Substitutions in a nanobody against a Pseudomonas I78 family protein

The target was a peptidase inhibitor I78 family protein from Pseudomonas.

Target sequence: MQSRLLLTATLLALLAGCASQPAERPGAQACNATRLAHLVGRMPDEATLEKARQQANAERVRVVAPGMVVTLEYDAQRLTLYTDEQGRIKLISCG

Starting nanobody, numbered sequentially along the chain: EVQLQASGGGFVQPGGSLRLSCAASGSLDLYVGVGWFRQAPGKEREFVSAIHLYIPGSSYYADSVKGRFTISRDNSKNTVYLQMNSLRAEDTATYYCAPANDGDLRGKPDYWGQGTQVTVSS

Co-folded model of the target and the binder:
């Protein structure tokens, strides 16, 4: 009985230490890009995109470059970063 | 701050055509799109058409105007156009253009600006 409890406690501690799941919010909040204006002019590298997605409370993020063919549907949970022809962030919006 | 000014309205017979212009006072780079809306007397303002400024070939139309109206942009003039063909009496309204701040190009804008009157009558 004691050895089973020790093994269980050890497994739970290891799993808890390795858990990296992002916090799920009860009920989705709307995407909000108003705090991201400081990113305009920067390159949209992977770390910047993930931070921007989190700061905007978005579930998804995409980059749209000039001439890129993308879907036109509105997605209230998606952050979109539009770039200029040099690849710098030009406009940030939800949808 | 960019101001949008609608113009080009007038009187036209049913089946006729008009082209409306939406001229920006400055750069449209701060906006996702430009939309056209209209309001007939005694009715609520309704969506007509919109163009996405960042995705080429992306335009949106209300069902009532599809196939008759065409939205376009002239980048050198910083102007958006609404070509209205096969006009009907039901198209009589004040037409407004407005910028869109997010990807919901059909949504009501914060600012309307001055409108231009279109009257379709025999």
């Amino acid at each position: 009985m004691q050895s089973r409890l020790l093994l269980t406690a050890t497994l739970l501690a290891l799993l808890a230490g390795c858990a990296s799941q992002p916090a799920e919010r009860p009920g989705a909040q709307a995407c909000n890009a108003t705090r991201l204006a400081h990113l305009v002019g920067r390159m949209p590298d992977e770390a910047t995109l993930e931070k921007a997605r989190q700061q905007a409370n978005a579930e998804r993020v995409r980059v749209v470059a000039p001439g890129m063919v993308v879907t036109l549907e509105y997605d209230a949970q998606r952050l979109t970063l539009y770039t200029d022809e040099q690849g710098r962030i030009k406009l940030i919006s939800c949808g | 701050e960019v101001q949008l000014q609608a113009s080009g309205g007038g009187f036209v017979q049913p089946g006729g055509s008009l082209r409306l212009s939406c001229a920006a006072s400055g750069s449209l780079d701060l906006y996702v799109g430009v939309g056209w809306f209209r309001q007939a007397p005694g009715k609520e303002r309704e969506f007509v058409s919109a163009i996405h400024l960042y995705i080429p070939g992306s335009s949106y139309y209300a069902d009532s105007v599809k196939g008759r109206f065409t939205i376009s942009r002239d980048n050198s003039k910083n102007t958006v156009y609404l070509q209205m063909n096969s006009l009907r009496a039901e198209d009589t309204a004040t037409y407004y253009c407005a910028p869109a701040n997010d990807g919901d190009l059909r949504g009501k804008p914060d600012y309307w600006g001055q409108g231009t009157q279109v009257t379709v009558s025999s």

Every structure described here, and every gain, loss or lack of change in binding, was computed rather than measured.

The first step made the substitution G103N in the binder's CDR3, where the glycine formed a backbone-to-backbone hydrogen bond with target C94. Predicted binding was greatly reduced, and the variant could not be placed reliably on the target. Pairing two backbones requires a close approach, which glycine, being flexible and lacking a side chain, may have made possible.

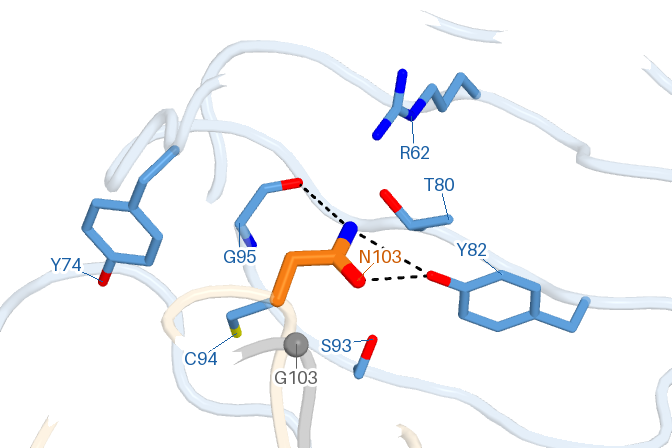
G103N near target Y74, S93, C94 and G95, with the old side chain in gray, the new one in orange and target residues in blue. These views use one predicted model apiece and draw its polar contacts as dashes; some don't hold up in repeat predictions, and the text doesn't count them.

The second step combined Y54F in CDR2 with D104Q in CDR3. Binder Y54 had rested against target Y82 and L91, and binder D104 against target Y74. The pair was predicted to weaken binding. No dependable complex emerged, so the cost of removing a hydroxyl could not be separated from that of lengthening and neutralizing residue 104.

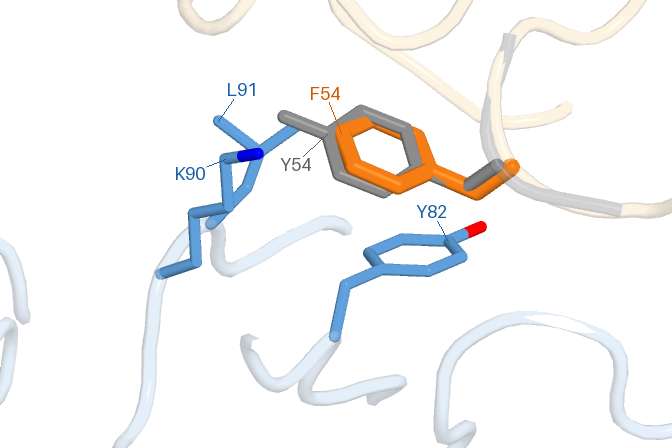
Y54F beside target Y82, K90 and L91.

Next came D29Y in CDR1, replacing an aspartate that lay against target K90 and formed a salt bridge with it. This variant was expected to be a weaker binder. Its position on the target was uncertain, though losing the charge pair may have contributed.

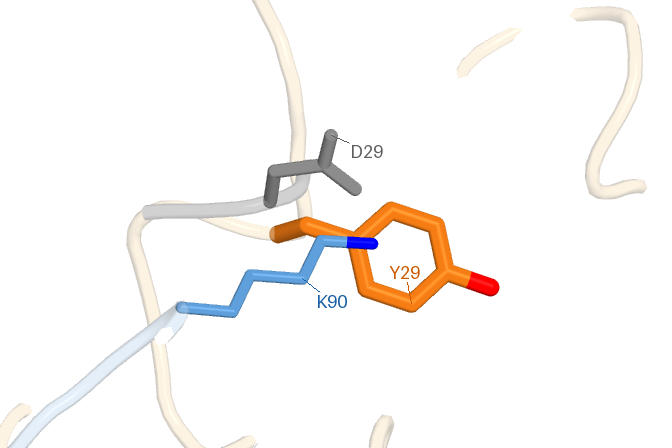
D29Y beside target K90.

The fourth step lengthened two CDR3 side chains through D102E and D104Q. Binder D102 had only grazed target Y74, S93 and C94, while D104 leaned on target Y74. Predicted binding was sharply reduced, with no trustworthy arrangement of the two chains. Longer residues on both sides of binder G103 might have disturbed its backbone pairing, but neither substitution was tested alone.

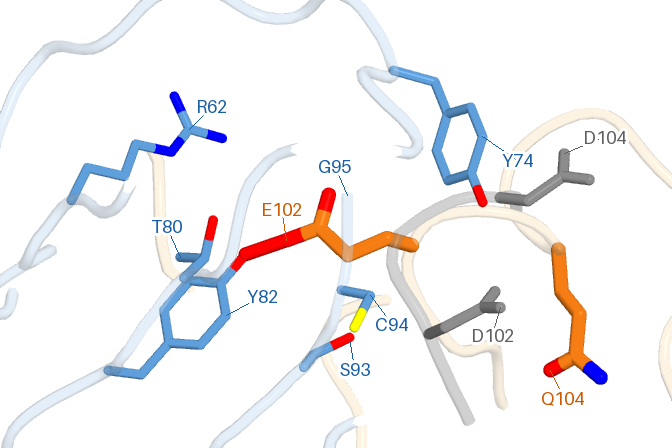
D102E and D104Q with target residues including Y74, S93 and C94.

Still working from the starting nanobody, the fifth step introduced Y54H, N101R and D104N. Binder Y54 had contacted target Y82 and L91, N101 had brushed target S93, and D104 had contacted target Y74. Together the substitutions were predicted to boost binding, and all three were carried forward as the parent sequence, the design on which later steps were built and against which they were judged. Each new residue kept its predecessor's partners, while binder D29 lost both its packing and its salt bridge with target K90. The contacts therefore did not explain the gain, although they suggested that this salt bridge was dispensable.

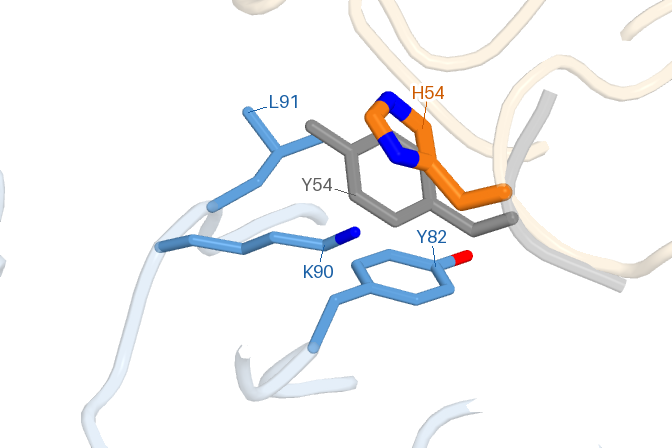
Y54H beside target Y82, K90 and L91.

In the sixth step, H54Q replaced the histidine ring lying against target Y82 and L91 with a flexible amide. Predicted binding was essentially unchanged, and the parent sequence kept H54. The glutamine held both contacts and added a hydrogen bond to target K90. An extra hydrogen bond often brings little, because both partners must give up bonds to water to form it.

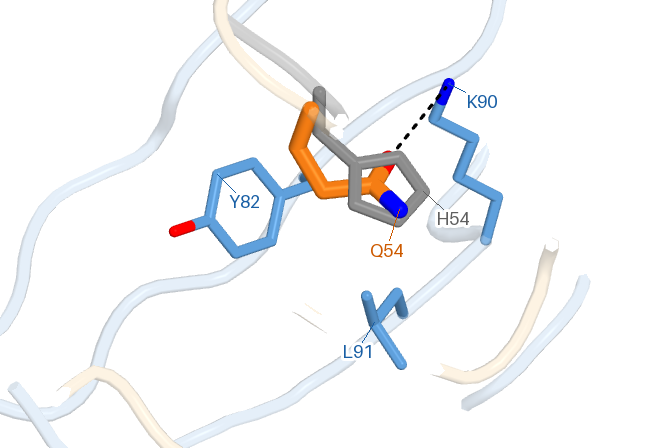
H54Q beside target Y82, K90 and L91.

The seventh step paired Y31F with S58T. Binder Y31 had made only glancing contact with target L91, and S58 had sat against target L72. The variant was predicted to bind about as well as the parent sequence and was not adopted. Both new residues kept those contacts, although binder Y60 stopped packing against target L72. These conservative changes seemed to be tolerated together without adding anything.

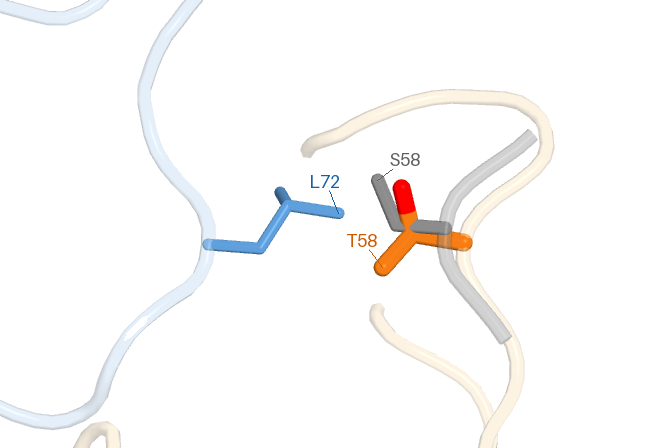
S58T beside target L72.

The eighth step brought together I55H, S58T and G103L. Binder I55 had nestled against target V70 and L72, S58 had also met target L72, and G103 had bonded to the backbone of target C94. The result was expected to be a far weaker binder, and its placement was unreliable. Since S58T had been tolerated in the previous step, suspicion fell on the other two: one put a polar ring at a hydrophobic contact, and the other added bulk where the backbones met.

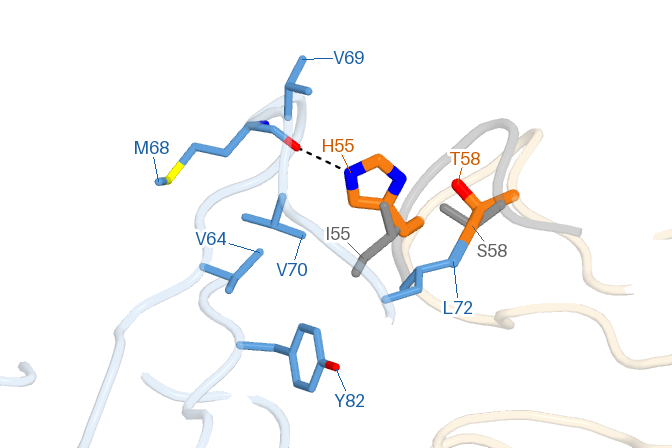
I55H and S58T with target residues including V64, V70, L72 and Y82.

D29Y returned in the ninth step, now in a parent sequence whose D29 only skimmed target L91. It was predicted to diminish binding. The tyrosine did settle against target K90, but gaining a contact was not enough. With no salt bridge left to break, the loss of that bond could not account for the result this time.

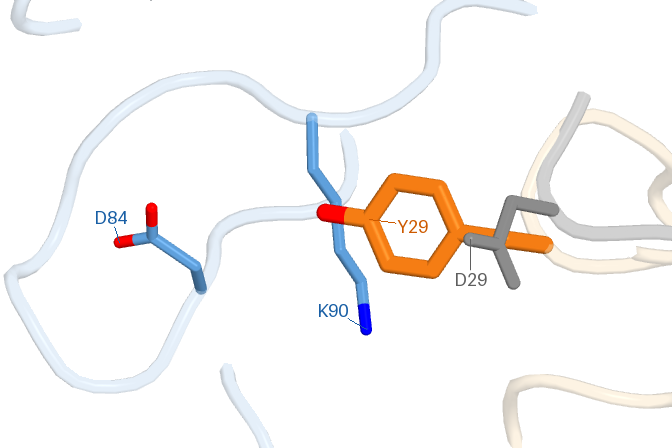
D29Y beside target D84 and K90.

The tenth step, D29T, put a small neutral residue in place of the same aspartate at the edge of target L91. Predicted binding was again reduced. Threonine made the same faint contact, leaving no visible cause. One possibility consistent with both tyrosine and threonine was that aspartate helped through longer-range attraction or by shaping CDR1.

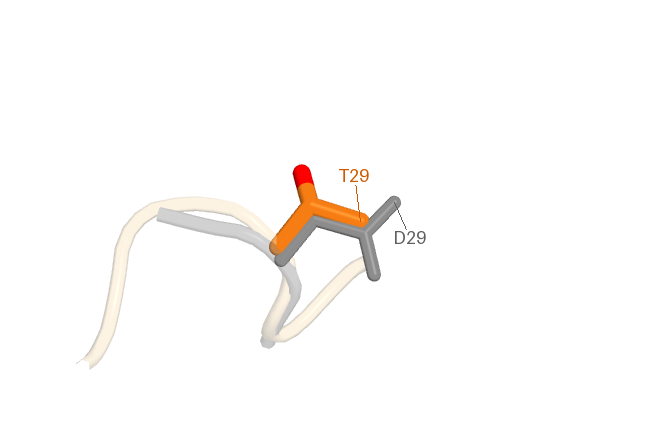
D29T, with no target residue close enough to be drawn.

The eleventh step combined D29G, Y31L and G103L. Binder D29 and Y31 had each lightly touched target L91, while G103 supplied the backbone hydrogen bond to target C94. The variant was predicted to bind much worse and had no well-defined position on the target. This resembled the earlier replacements of G103, although the two CDR1 substitutions could have added to the loss.

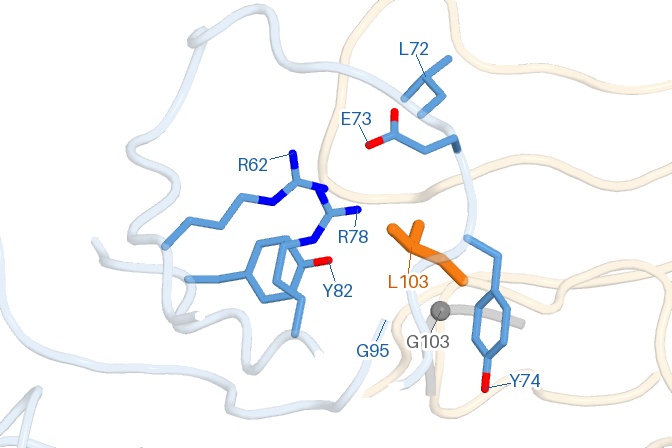
G103L with target residues including R62, Y74, Y82 and G95.

In the twelfth step the substitutions were H52R, D102G and G103S. Binder H52 had pressed against target Y82 and hydrogen-bonded to it, D102 had lain at the fringe of target Y74, S93 and C94, and G103 had paired with target C94. The set was predicted to weaken binding severely, and it yielded no credible complex. Even serine may have been too large at position 103, but the loss of the histidine or a floppier CDR3 could also have been responsible.

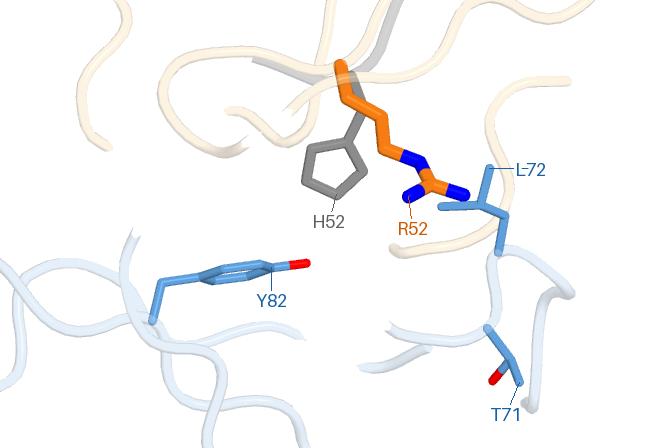
H52R, laid onto the pose of the parent sequence, beside target T71, L72 and Y82.

The thirteenth step, S58Y, put a large aromatic residue in place of the serine next to target L72. Predicted binding was reduced. The tyrosine still contacted target L72 and gained a hydrogen bond to the backbone of target V70, so the contacts alone did not explain the decline. Its bulk may have been awkward beside this target loop, where the smaller threonine had been accommodated.

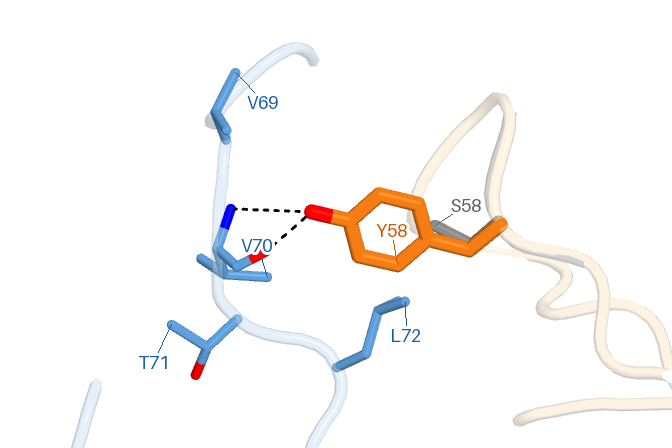
S58Y beside target V69, V70, T71 and L72.

The fourteenth step, H54W, enlarged the ring that lay against target Y82 and L91. It was predicted to strengthen binding, and W54 entered the parent sequence. Tryptophan retained both partners and also packed against target K90. Because this substitution came alone, the gain could be assigned to it. The broad indole ring probably covered more of the surface formed by the target's tyrosine, its leucine and the hydrocarbon stem of its lysine.

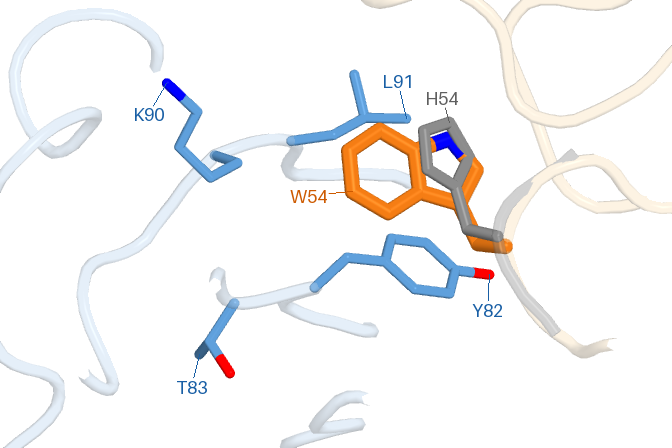
H54W beside target Y82, T83, K90 and L91.

The fifteenth step joined S58G with K108I. Binder S58 had rested on target L72, whereas K108 in CDR3 had no lasting contact with the target. Predicted binding was improved, and both substitutions were kept. G58 now only brushed target L72, and I108 made no steady contact either, so the gain had no direct explanation at the interface. Glycine might have let CDR2 relax, or isoleucine might have altered the shape or charge of CDR3 favorably, but neither effect was isolated.

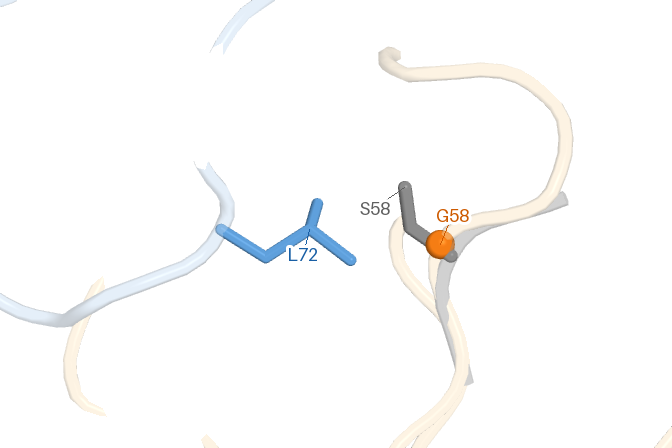
S58G beside target L72.

The sixteenth step introduced two charges, L30E and N104K. Binder L30 had been in marginal contact with target L91, and N104 had lain against target Y74. This variant was predicted to bind worse and was set aside. Both new residues kept the same contacts. Placing charged groups near a leucine and an aromatic ring may have cost hydration without supplying a salt bridge in return.

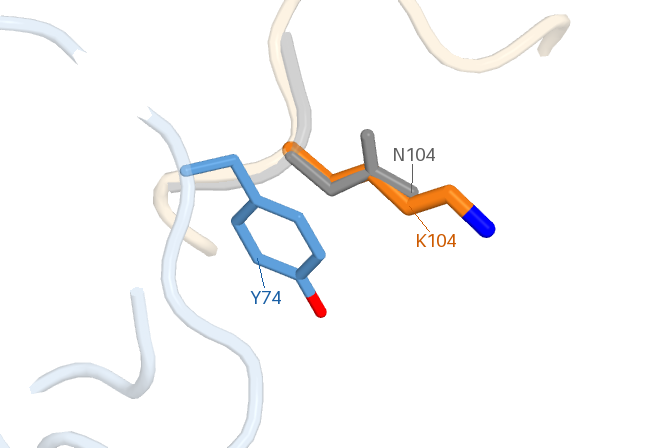
N104K beside target Y74.

The best design overall was the parent sequence left by the fifteenth step. It differed from the start by Y54W, S58G, N101R, D104N and K108I, was expected to be a far stronger binder, and had a confidently modelled interface.

Final sequence: EVQLQASGGGFVQPGGSLRLSCAASGSLDLYVGVGWFRQAPGKEREFVSAIHLWIPGGSYYADSVKGRFTISRDNSKNTVYLQMNSLRAEDTATYYCAPARDGNLRGIPDYWGQGTQVTVSS

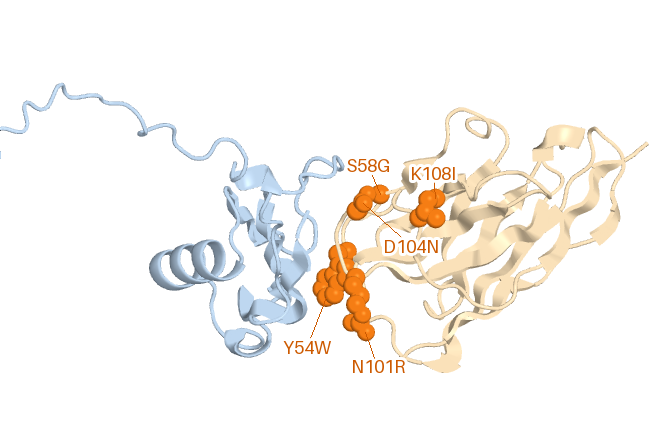
The whole final complex, with the target in pale blue, the binder in pale orange and the side chains that differ from the start as orange spheres.

Taken together, the predictions favored a binder that covered two largely nonpolar patches and paired with the target's backbone. On the strand surface formed by target Y82, K90 and L91, they favored a broad aromatic residue at binder position 54, with tryptophan the best of those tried. Beside it, binder V32 and H52 packed against target Y82, and H52 also hydrogen-bonded to it. On the neighboring loop, the hydrophobic binder I55 met target V70 and L72, while framework Y60 lay against target L72 and bonded to its backbone. The case for these four supporting residues rested mainly on the modelled contacts, since none was changed alone.

In CDR3, the predictions favored glycine at 103 for the backbone bond to target C94, as every variant that replaced it fared far worse. Compact, neutral asparagine at 104 suited target Y74, and a small residue at 58 suited target L72, although N104 and G58 each arrived with other substitutions. The models disfavored tyrosine at binder position 58, replacement of binder D29, and combinations that put the longer glutamine or lysine at 104. An added hydrogen bond or contact was not, by itself, a sign of better predicted binding.